# A minibinder against DNA polymerase III subunit chi

The starting design is an 85-residue minibinder that lays its strands and adjoining loops against DNA polymerase III subunit chi from Psychrobacter. The structures are computed, and the effect of each swap is inferred from those predictions rather than measured.

The target, possibly a single domain of the protein: MQISFYVLGERYMKHDATAASTVSAVNAEAVLNFVCRLTQTVLNKSEHSLVIIDDQTDRLRELDEQLWSFDATSFIPHTLISDDHDDQVTADKLSAPVTLLSSLPQSFDGVVLNLAPTALPLSKSGTLPERVLEIITPDEVSKQQGRDKYRAYRDLGFELIYYPIN

The starting binder: MKIKILEIVLENEDGKIFTFEEAEEVVREEAKKLNLEFISKEDKKSSSGHEMRSYRYRSKDGSAVYTAWARPFAPGILNIAIVKR

The predicted pose of the binder on its target:
């Protein structure tokens, strides 16, 4: 099972044109657009359903809205599942080709796009995804999270692949 | 879980937005070709007012479930995705 790291380049940083400060921040809109296009590419190239994991509900709601509107000539059918009362979603209950969740569904063997800051809780004794996709933005926080994820997945014995995105 | 996705894209020359009724008819015709039985339909709406509908079907032997997703919102374009499980 492969873990693919999409390493985003400096064009995903926002430069403030004011003269006072040079502190750069991640361009969240550009990153969300990349996530939407990656989602579309995965569905076009794969015979597997996709789940997108993020532990911050407001980021999931923002992605849900962007998936509706990022491409006026196509759409990505998707569902956002609120986990108000159920901590465990099973893969056989997912009806959409893309599902936005706060945690990995039980027994899911499709493609997982992880937007959360930590590595997925994977076990070689359980059901493994077909593939895991990780996004690394150019800021130091994301780079450190990426190094921690790399180490966790390597220690579990997974194959790691890097895709620089300039 | 493996899925298969069939995409259907229709265009019209007058640029009008397709209705959900037109979309449902296309889905129904495709379901007939695939010899499927209708189960249900469900509306899905975003907080900003975007809409789509899903139409659930099953194979007559009960071995497969098909979900068709339709979103008629773009002028002159209808997109339908039919997902087999």
């Amino acid at each position: 099972m492969q873990i693919s790291f999409y390493v985003l380049g400096e064009r995903y940083m926002k430069h403030d044109a004011t003269a006072a400060s040079t502190v750069s921040a991640v361009n969240a809109e550009a990153v969300l657009n990349f996530v939407c296009r990656l989602t579309q590419t995965v569905l076009n190239k794969s015979e597997h359903s996709l789940v997108i994991i993020d532990d911050q509900t407001d980021r999931l709601r923002e992605l849900d809205e962007q998936l509706w509107s990022f491409d006026a000539t196509s759409f990505i059918p998707h569902t956002l599942i609120s986990d108000d009362h159920d901590d465990q979603v099973t893969a056989d209950k997912l009806s959409a080709p893309v599902t936005l969740l706060s945690s990995l569904p039980q027994s899911f063997d499709g493609v997982v796009l992880n937007l959360a800051p930590t590595a997925l809780p994977l076990s070689k004794s359980g059901t493994l995804p077909e593939r895991v996709l990780e996004i690394i933005t150019p800021d130091e926080v994301s780079k450190q999270q990426g190094r921690d994820k790399y180490r966790a997945y390597r220690d579990l014995g997974f194959e790691l692949i890097y895709y620089p995105i300039n | 879980m493996k899925i298969k996705i069939l995409e259907i894209v229709l265009e019209n020359e007058d640029g009008k937005i397709f209705t959900f009724e037109e979309a449902e008819e296309v889905v129904r015709e495709e379901a007939k070709k695939l010899n499927l039985e209708f189960i249900s339909k469900e509306d899905k709406k975003s907080s900003s007012g975007h809409e789509m509908r899903s139409y659930r079907y099953r194979s007559k032997d009960g071995s497969a479930v098909y979900t068709a997703w339709a979103r008629p919102f773009a002028p002159g374009i209808l997109n339908i995705a039919i997902v087999k499980r």

At the centre, binder M52, W69 and R71 cover a hydrophobic patch formed by target W68, F75 and P77. On one side, binder S47 and S48 hydrogen-bond to E65 on a target helix. On the other, binder V83 rests on target P97, and binder I3 pairs its backbone with that of target E47. Each mutant is built on the best design so far, which I call the baseline.

## Along the target's loops

F73G removes a binder loop ring that lies against target A72. For this variant, the predicted binding affinity holds steady, and the baseline stays. G73 has no lasting contact, while binder R71 gains a hydrogen bond to the target S74 backbone. Either the ring contributes little or the new bond makes up for it.

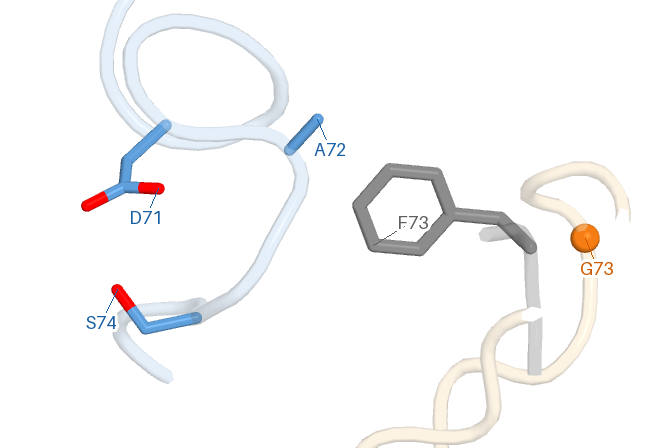
F73G near target D71, A72 and S74, with the old side chain gray, the new one orange and target residues blue. These views use one predicted model apiece and draw its polar contacts as dashes; the text follows the consensus of the predictions, so the two can differ.

V83K puts lysine on the binder's fifth strand, where valine sits against target P97. Predicted affinity drops sharply, so valine stays. The mutant cannot be placed on the target with confidence. I suspect the cost of forcing a long, charged side chain into a nonpolar contact.

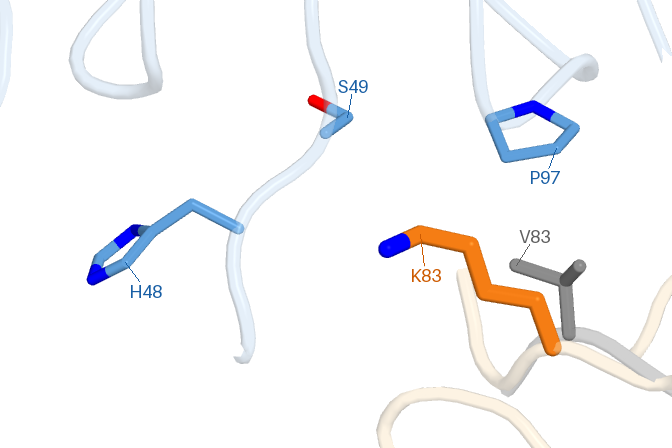
V83K laid onto the earlier design's pose, with target H48, S49 and P97.

## The binder's N-terminus and the target's helix

M1N+S47E+W69F touches separate parts of the binder. The M1 backbone bonds to target D109, loop residue S47 bonds to target E65, and W69, on the fourth strand, covers target F75, P77 and A96. Honestly, this mutant looks like an improvement in the prediction, and it becomes the baseline.

Binder N1 adds bonds to target D109 and the S49 backbone, and leans on target F108. Binder E47 forms a salt bridge with target R61, while binder H50 picks up a bond to target E65. Binder F69 keeps the tryptophan's partners and adds target P97. Any of these could help, and I cannot divide the credit.

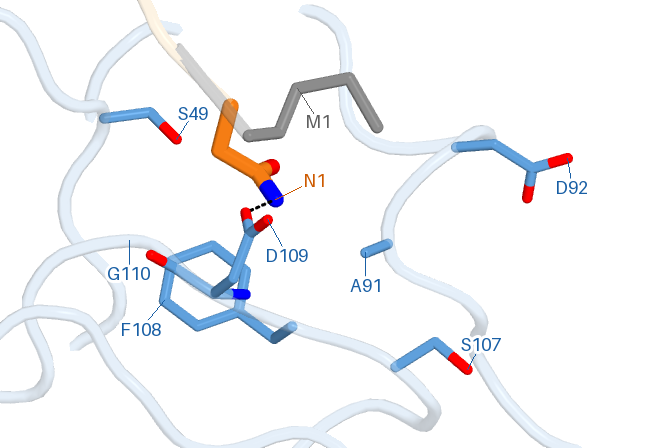
M1N with target S49, F108, D109 and their neighbours.

N1G strips the side chain from the binder's first residue, which touches target S49, F108 and D109. For the N1G variant, the predicted affinity improves, and glycine is carried forward. G1 retains only the backbone bond to target D109, and binder K44 gains a bond to target T79. Evidently the asparagine's extra contacts are dispensable; perhaps a flexible terminus lets the rest settle better.

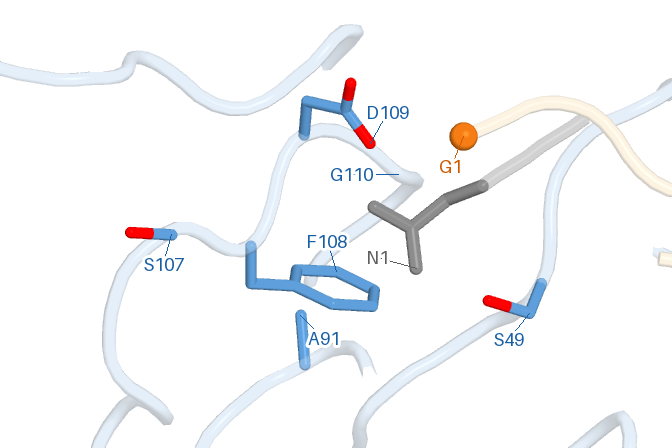
N1G with target S49, F108, D109 and nearby residues.

## The sheet and its flanking loops

E47D+R71I+A81F shortens the binder acid paired with target R61, replaces the loop arginine that lies on target W68 and F75 and bonds to the W68 backbone, and enlarges a fifth-strand alanine facing target F75 and P77. The computed affinity is far down, and the swaps are dropped. No reliable binding mode emerges. Isoleucine cannot make arginine's side-chain hydrogen bonds, and phenylalanine may crowd the patch, but no swap is tested separately.

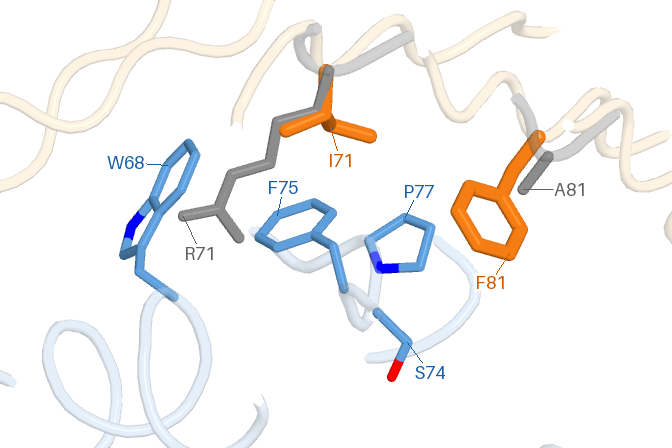
R71I and A81F with target W68, S74, F75 and P77.

K41Y changes a residue on the binder's second strand that has no regular target partner. The modelled result looks like a wash, so lysine stays. Tyrosine finds no partner either, which probably explains the indifference. A new bond from binder S46 to target E65 brings no clear benefit.

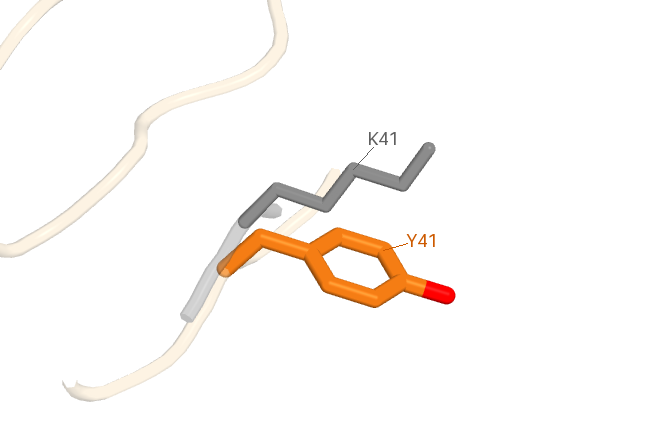
K41Y, with no target residue close enough to draw.

K2Q+I3M+S46K alters binder K2, which lies on target H48; binder I3, which touches target H48 and S49 and bonds to the target E47 backbone; and binder S46, which meets target W68 from the second strand. For this variant, predicted affinity declines steeply, and the baseline stands. Its placement is too uncertain to read contacts from. Disturbed N-terminal packing and a long lysine beside target W68 are both plausible causes.

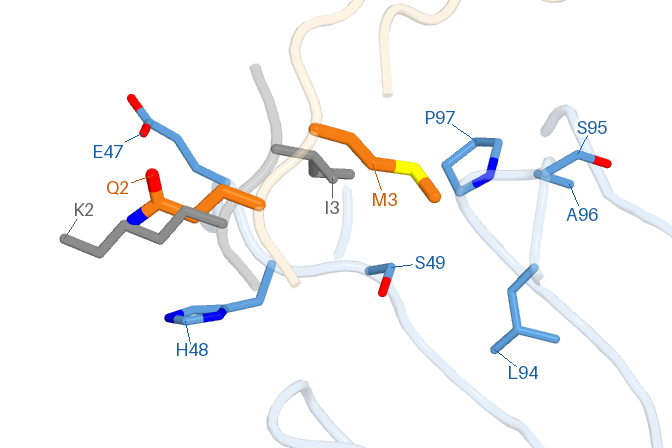
I3M and K2Q with target residues including E47, H48, S49 and P97.

I3H+S48Y+F69Y replaces that same binder isoleucine, the loop serine bonded to target E65, and the phenylalanine over target F75, P77, A96 and P97. The prediction flags a large fall in affinity, and nothing is kept. There is no convincing complex to inspect. Histidine is more polar than isoleucine, Y48 is far bulkier than serine, and Y69 may bury a hydroxyl, so each is a suspect.

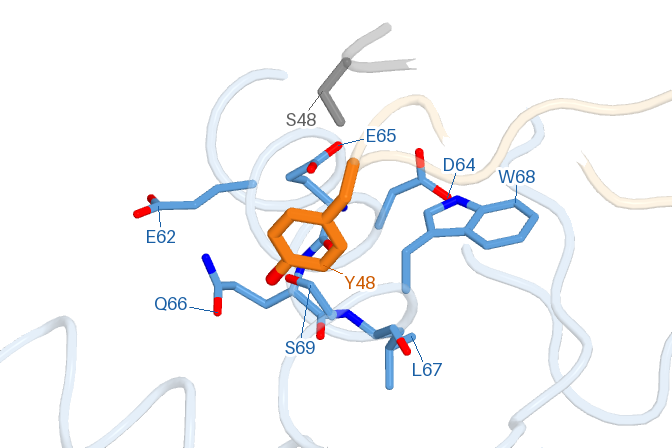
S48Y laid onto the earlier design's pose, with target residues including D64, E65 and W68.

## Opposite target R61, E65 and W68

H50R replaces the histidine on the binder's third strand that bonds to target E65 and rests against target W68. Honestly, this mutant looks like a step backward in predicted affinity, and histidine stays. Arginine still reaches W68 but loses the E65 bond, despite its complementary charge. The compact ring probably fits this spot better than a long, flexible chain.

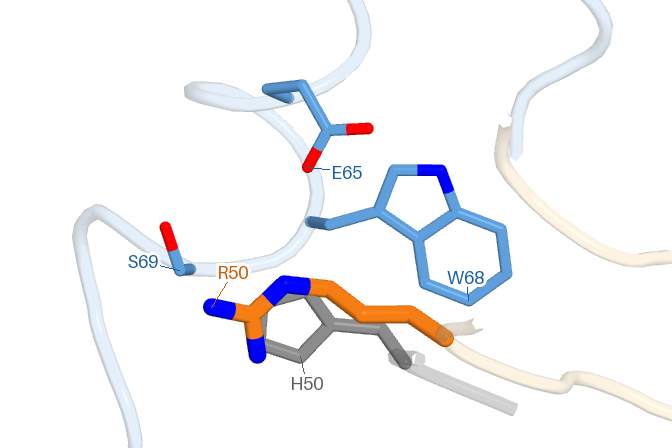
H50R with target E65, W68 and S69.

E47R reverses the charge of the binder loop residue salt-bridged to target R61. For the E47R variant, computed affinity declines severely, so glutamate remains. The binder no longer docks in a trustworthy way. Since the starting serine manages without a salt bridge, I suspect that a large positive side chain near target R61 does harm beyond the lost pairing.

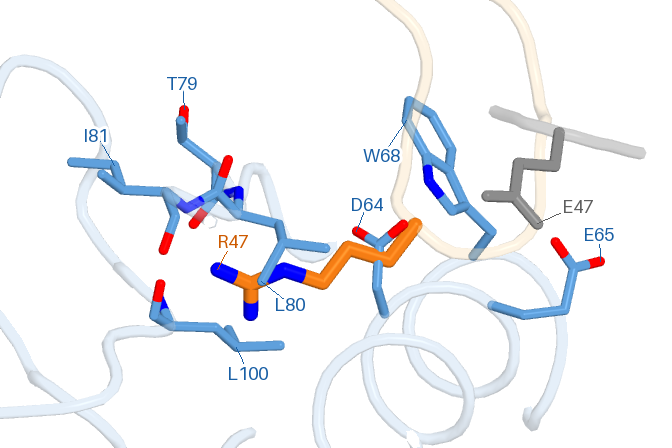
E47R laid onto the earlier design's pose, with target residues including D64, E65, W68 and T79.

## The hydrophobic patch and its surroundings

F18Y+A81V pairs a binder loop position that has no steady contact with the alanine facing target F75 and P77. Predicted affinity is up, and both swaps enter the baseline.

Y18 stays off the target, and V81 touches target P77. Binder I5 now meets target L43, while binder N79 trades its packing against target F75 for a bond to the target T73 backbone. A modest increase in bulk at position 81 may seat the sheet better, although an indirect effect of Y18 remains possible.

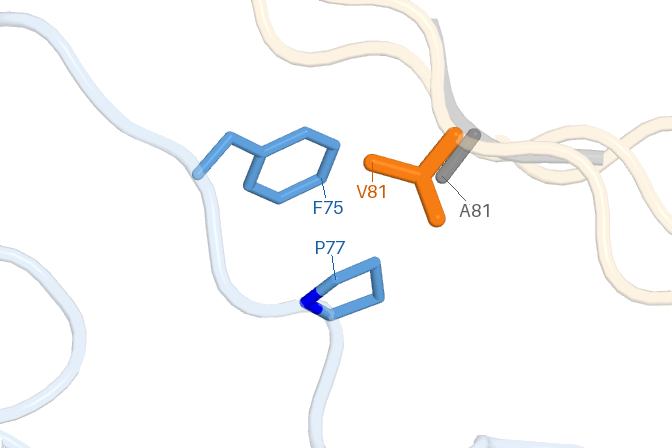
A81V with target F75 and P77.

In E13K+E51S+A74E, binder E13 in a loop and E51 on the third strand have no steady partners, and loop residue A74 just grazes target A72. The prediction looks like a wash, leaving the baseline unchanged.

S51 brushes target W68, while K13 and E74 make no lasting contact. Neighbours shuffle: among other changes, binder F73 and N79 regain target A72 and F75, while binder M52 loses target P77 and binder H50 loses its bond to target E65. Gains and losses may cancel, and that bond seems not to be indispensable.

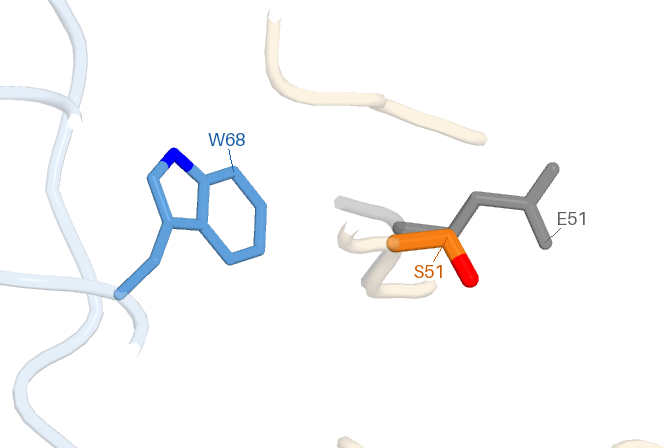
E51S with target W68.

K44T+E51Y+A70V changes the binder's strands at K44, which bonds to target T79; at E51, which has no partner; and at A70, which skims target F75. For this variant, expected affinity declines sharply, and it is set aside. With no dependable pose, contacts cannot explain the result. Added bulk at 51 or 70 might disturb the sheet beside its central contact residues.

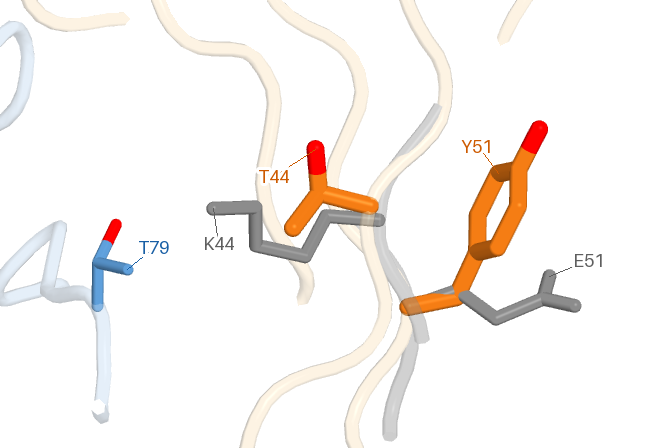
E51Y and K44T laid onto the earlier design's pose, with target T79.

H50Y+S59A swaps the binder histidine that meets target E65 and W68, along with a loop serine lacking steady contact. Modelled affinity is far down, and neither swap is kept. The binder's position becomes uncertain. Given H50R, I suspect that position 50 dislikes larger side chains, though S59A could affect the binder's own fold.

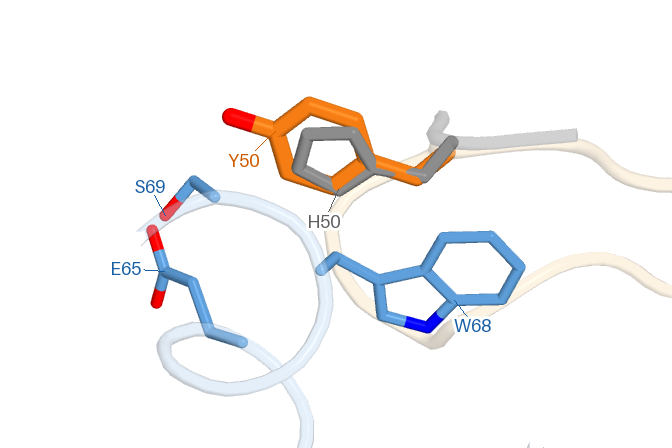
H50Y with target E65, W68 and S69.

## The rim of the interface

K32R+E51S+F73G changes a helix, a strand and a loop of the binder, at positions with no steady target contact in this baseline. Honestly, the mutant looks like a predicted improvement, and it becomes the new baseline.

Of the new residues, only S51 so much as grazes the target, at W68. Binder N79 regains target F75, and binder R71 bonds to the target S74 backbone, as it does with F73G alone. Glycine may free the loop to make that bond. But F73G and E51S each appear in earlier neutral mutants, so the gain cannot be assigned to any one swap.

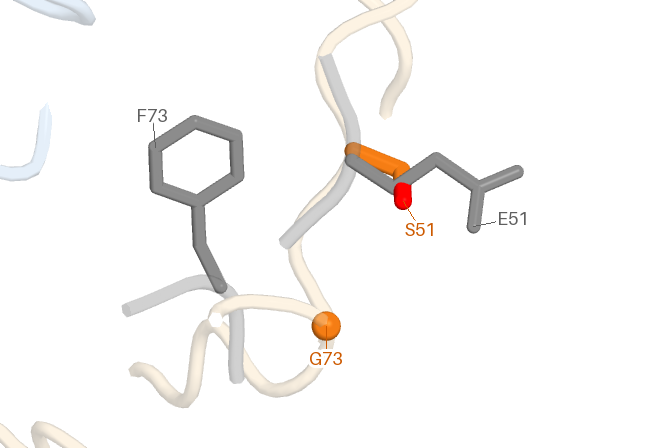
E51S and F73G, with no target residue close enough to draw.

L36A+E47P+P72V alters binder loops. L36 and P72 have no steady partners, and binder E47 by now only brushes target R61. For this variant, predicted affinity declines, and the baseline holds.

P47 lightly touches target D64 and E65. Binder H50 loses its bond to target E65, binder R71 trades the backbone of target W68 for that of A72, and binder V81 gains target F75. Adding one proline and removing another could reshape the loops that position H50 and R71.

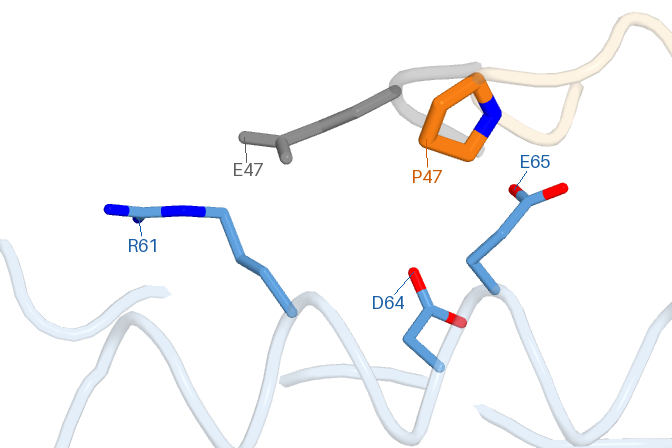
E47P with target R61, D64 and E65.

I17L+R56F+A74E changes binder loop residues I17 and A74 and third-strand R56, none in steady contact. The computed affinity reads flat, and the swaps are not carried forward. F56 and E74 merely skim target S95 and A72, respectively. Binder R71 gains a bond to the target A72 backbone and binder V81 meets target F75. These may offset the loss of R71's packing against target W68 and of binder R85's bonds to the target S95 and A96 backbone.

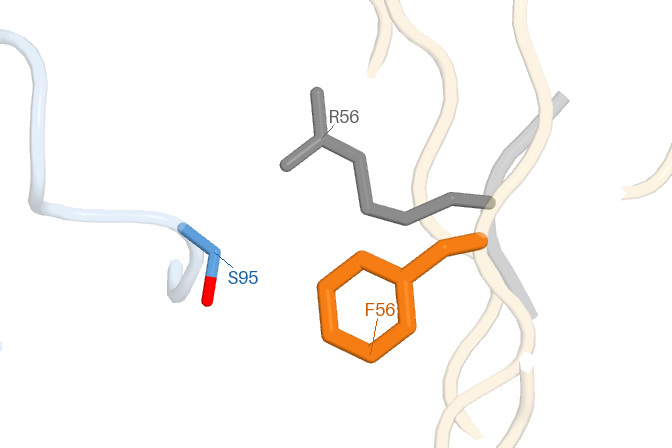
R56F with target S95.

K16R+A74E changes binder loop residues that likewise lack regular partners. In the prediction, this mutant looks like a step backward, and it is dropped. E74 grazes target A72, binder I5 leaves target L43, and binder H50 loses its bond to target E65. Binder E47 gains a backbone bond to that same E65 but brings its own negative charge close. Repulsion and lost packing may account for the decline, though the contacts do not show how these swaps cause them.

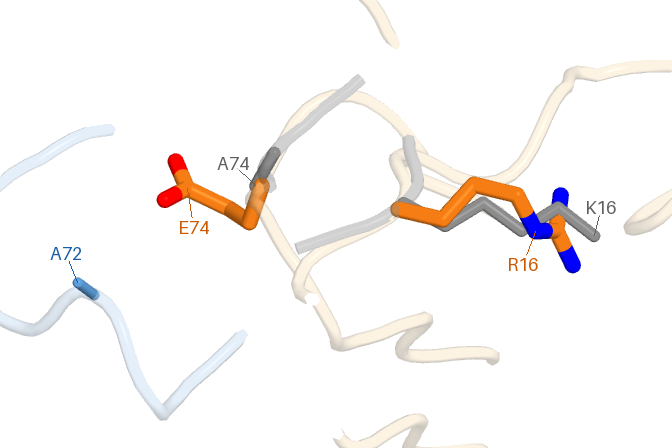
A74E and K16R, with target A72.

## What this target wants

The best design overall is the baseline established by K32R+E51S+F73G. Relative to the start it carries M1G+F18Y+K32R+S47E+E51S+W69F+F73G+A81V, and it is predicted to bind far better, with a confidently modelled interface.

Its sequence: GKIKILEIVLENEDGKIYTFEEAEEVVREEARKLNLEFISKEDKKSESGHSMRSYRYRSKDGSAVYTAFARPGAPGILNIVIVKR

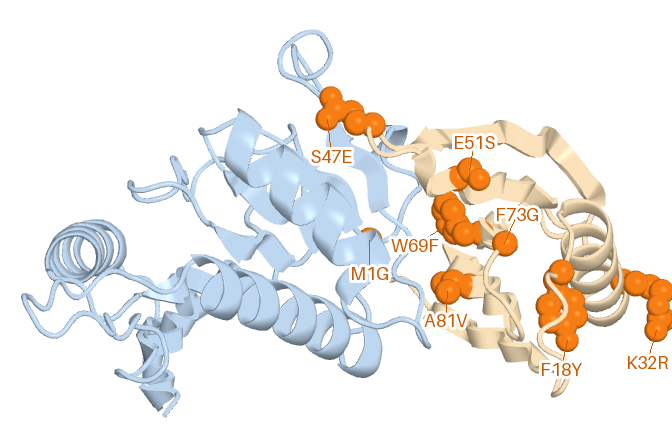
The whole final complex, with the target pale blue, the binder pale orange and side chains that differ from the start as orange spheres.

The predictions favor a nonpolar sheet face over target W68, F75, P77 and P97, supplied by binder M52, F69, V81 and V83. Binder R71 borders this patch, packing against the aromatic rings and bonding to the backbone of target W68 and S74. Binder I77 and N79 cover target T73 and F75, and binder R85 bonds to the target backbone from L94 to A96.

Opposite target E65 and W68, they favor compact polar binder residues: S46, S48 and H50. Binder position 47 does well with glutamate, although its salt bridge to target R61 does not persist. At the binder's N-terminus, the preference is for G1, with K2 pairing with target E47, I3 against target H48 and S49, and I5 on target L43.

The clearest things to avoid, each predicted from a single swap, are lysine at binder position 83 and arginine at 47 or 50. Large aromatics at 48, 50 or 81, and replacement of I3 or R71, also look risky, but that evidence comes only from combined swaps.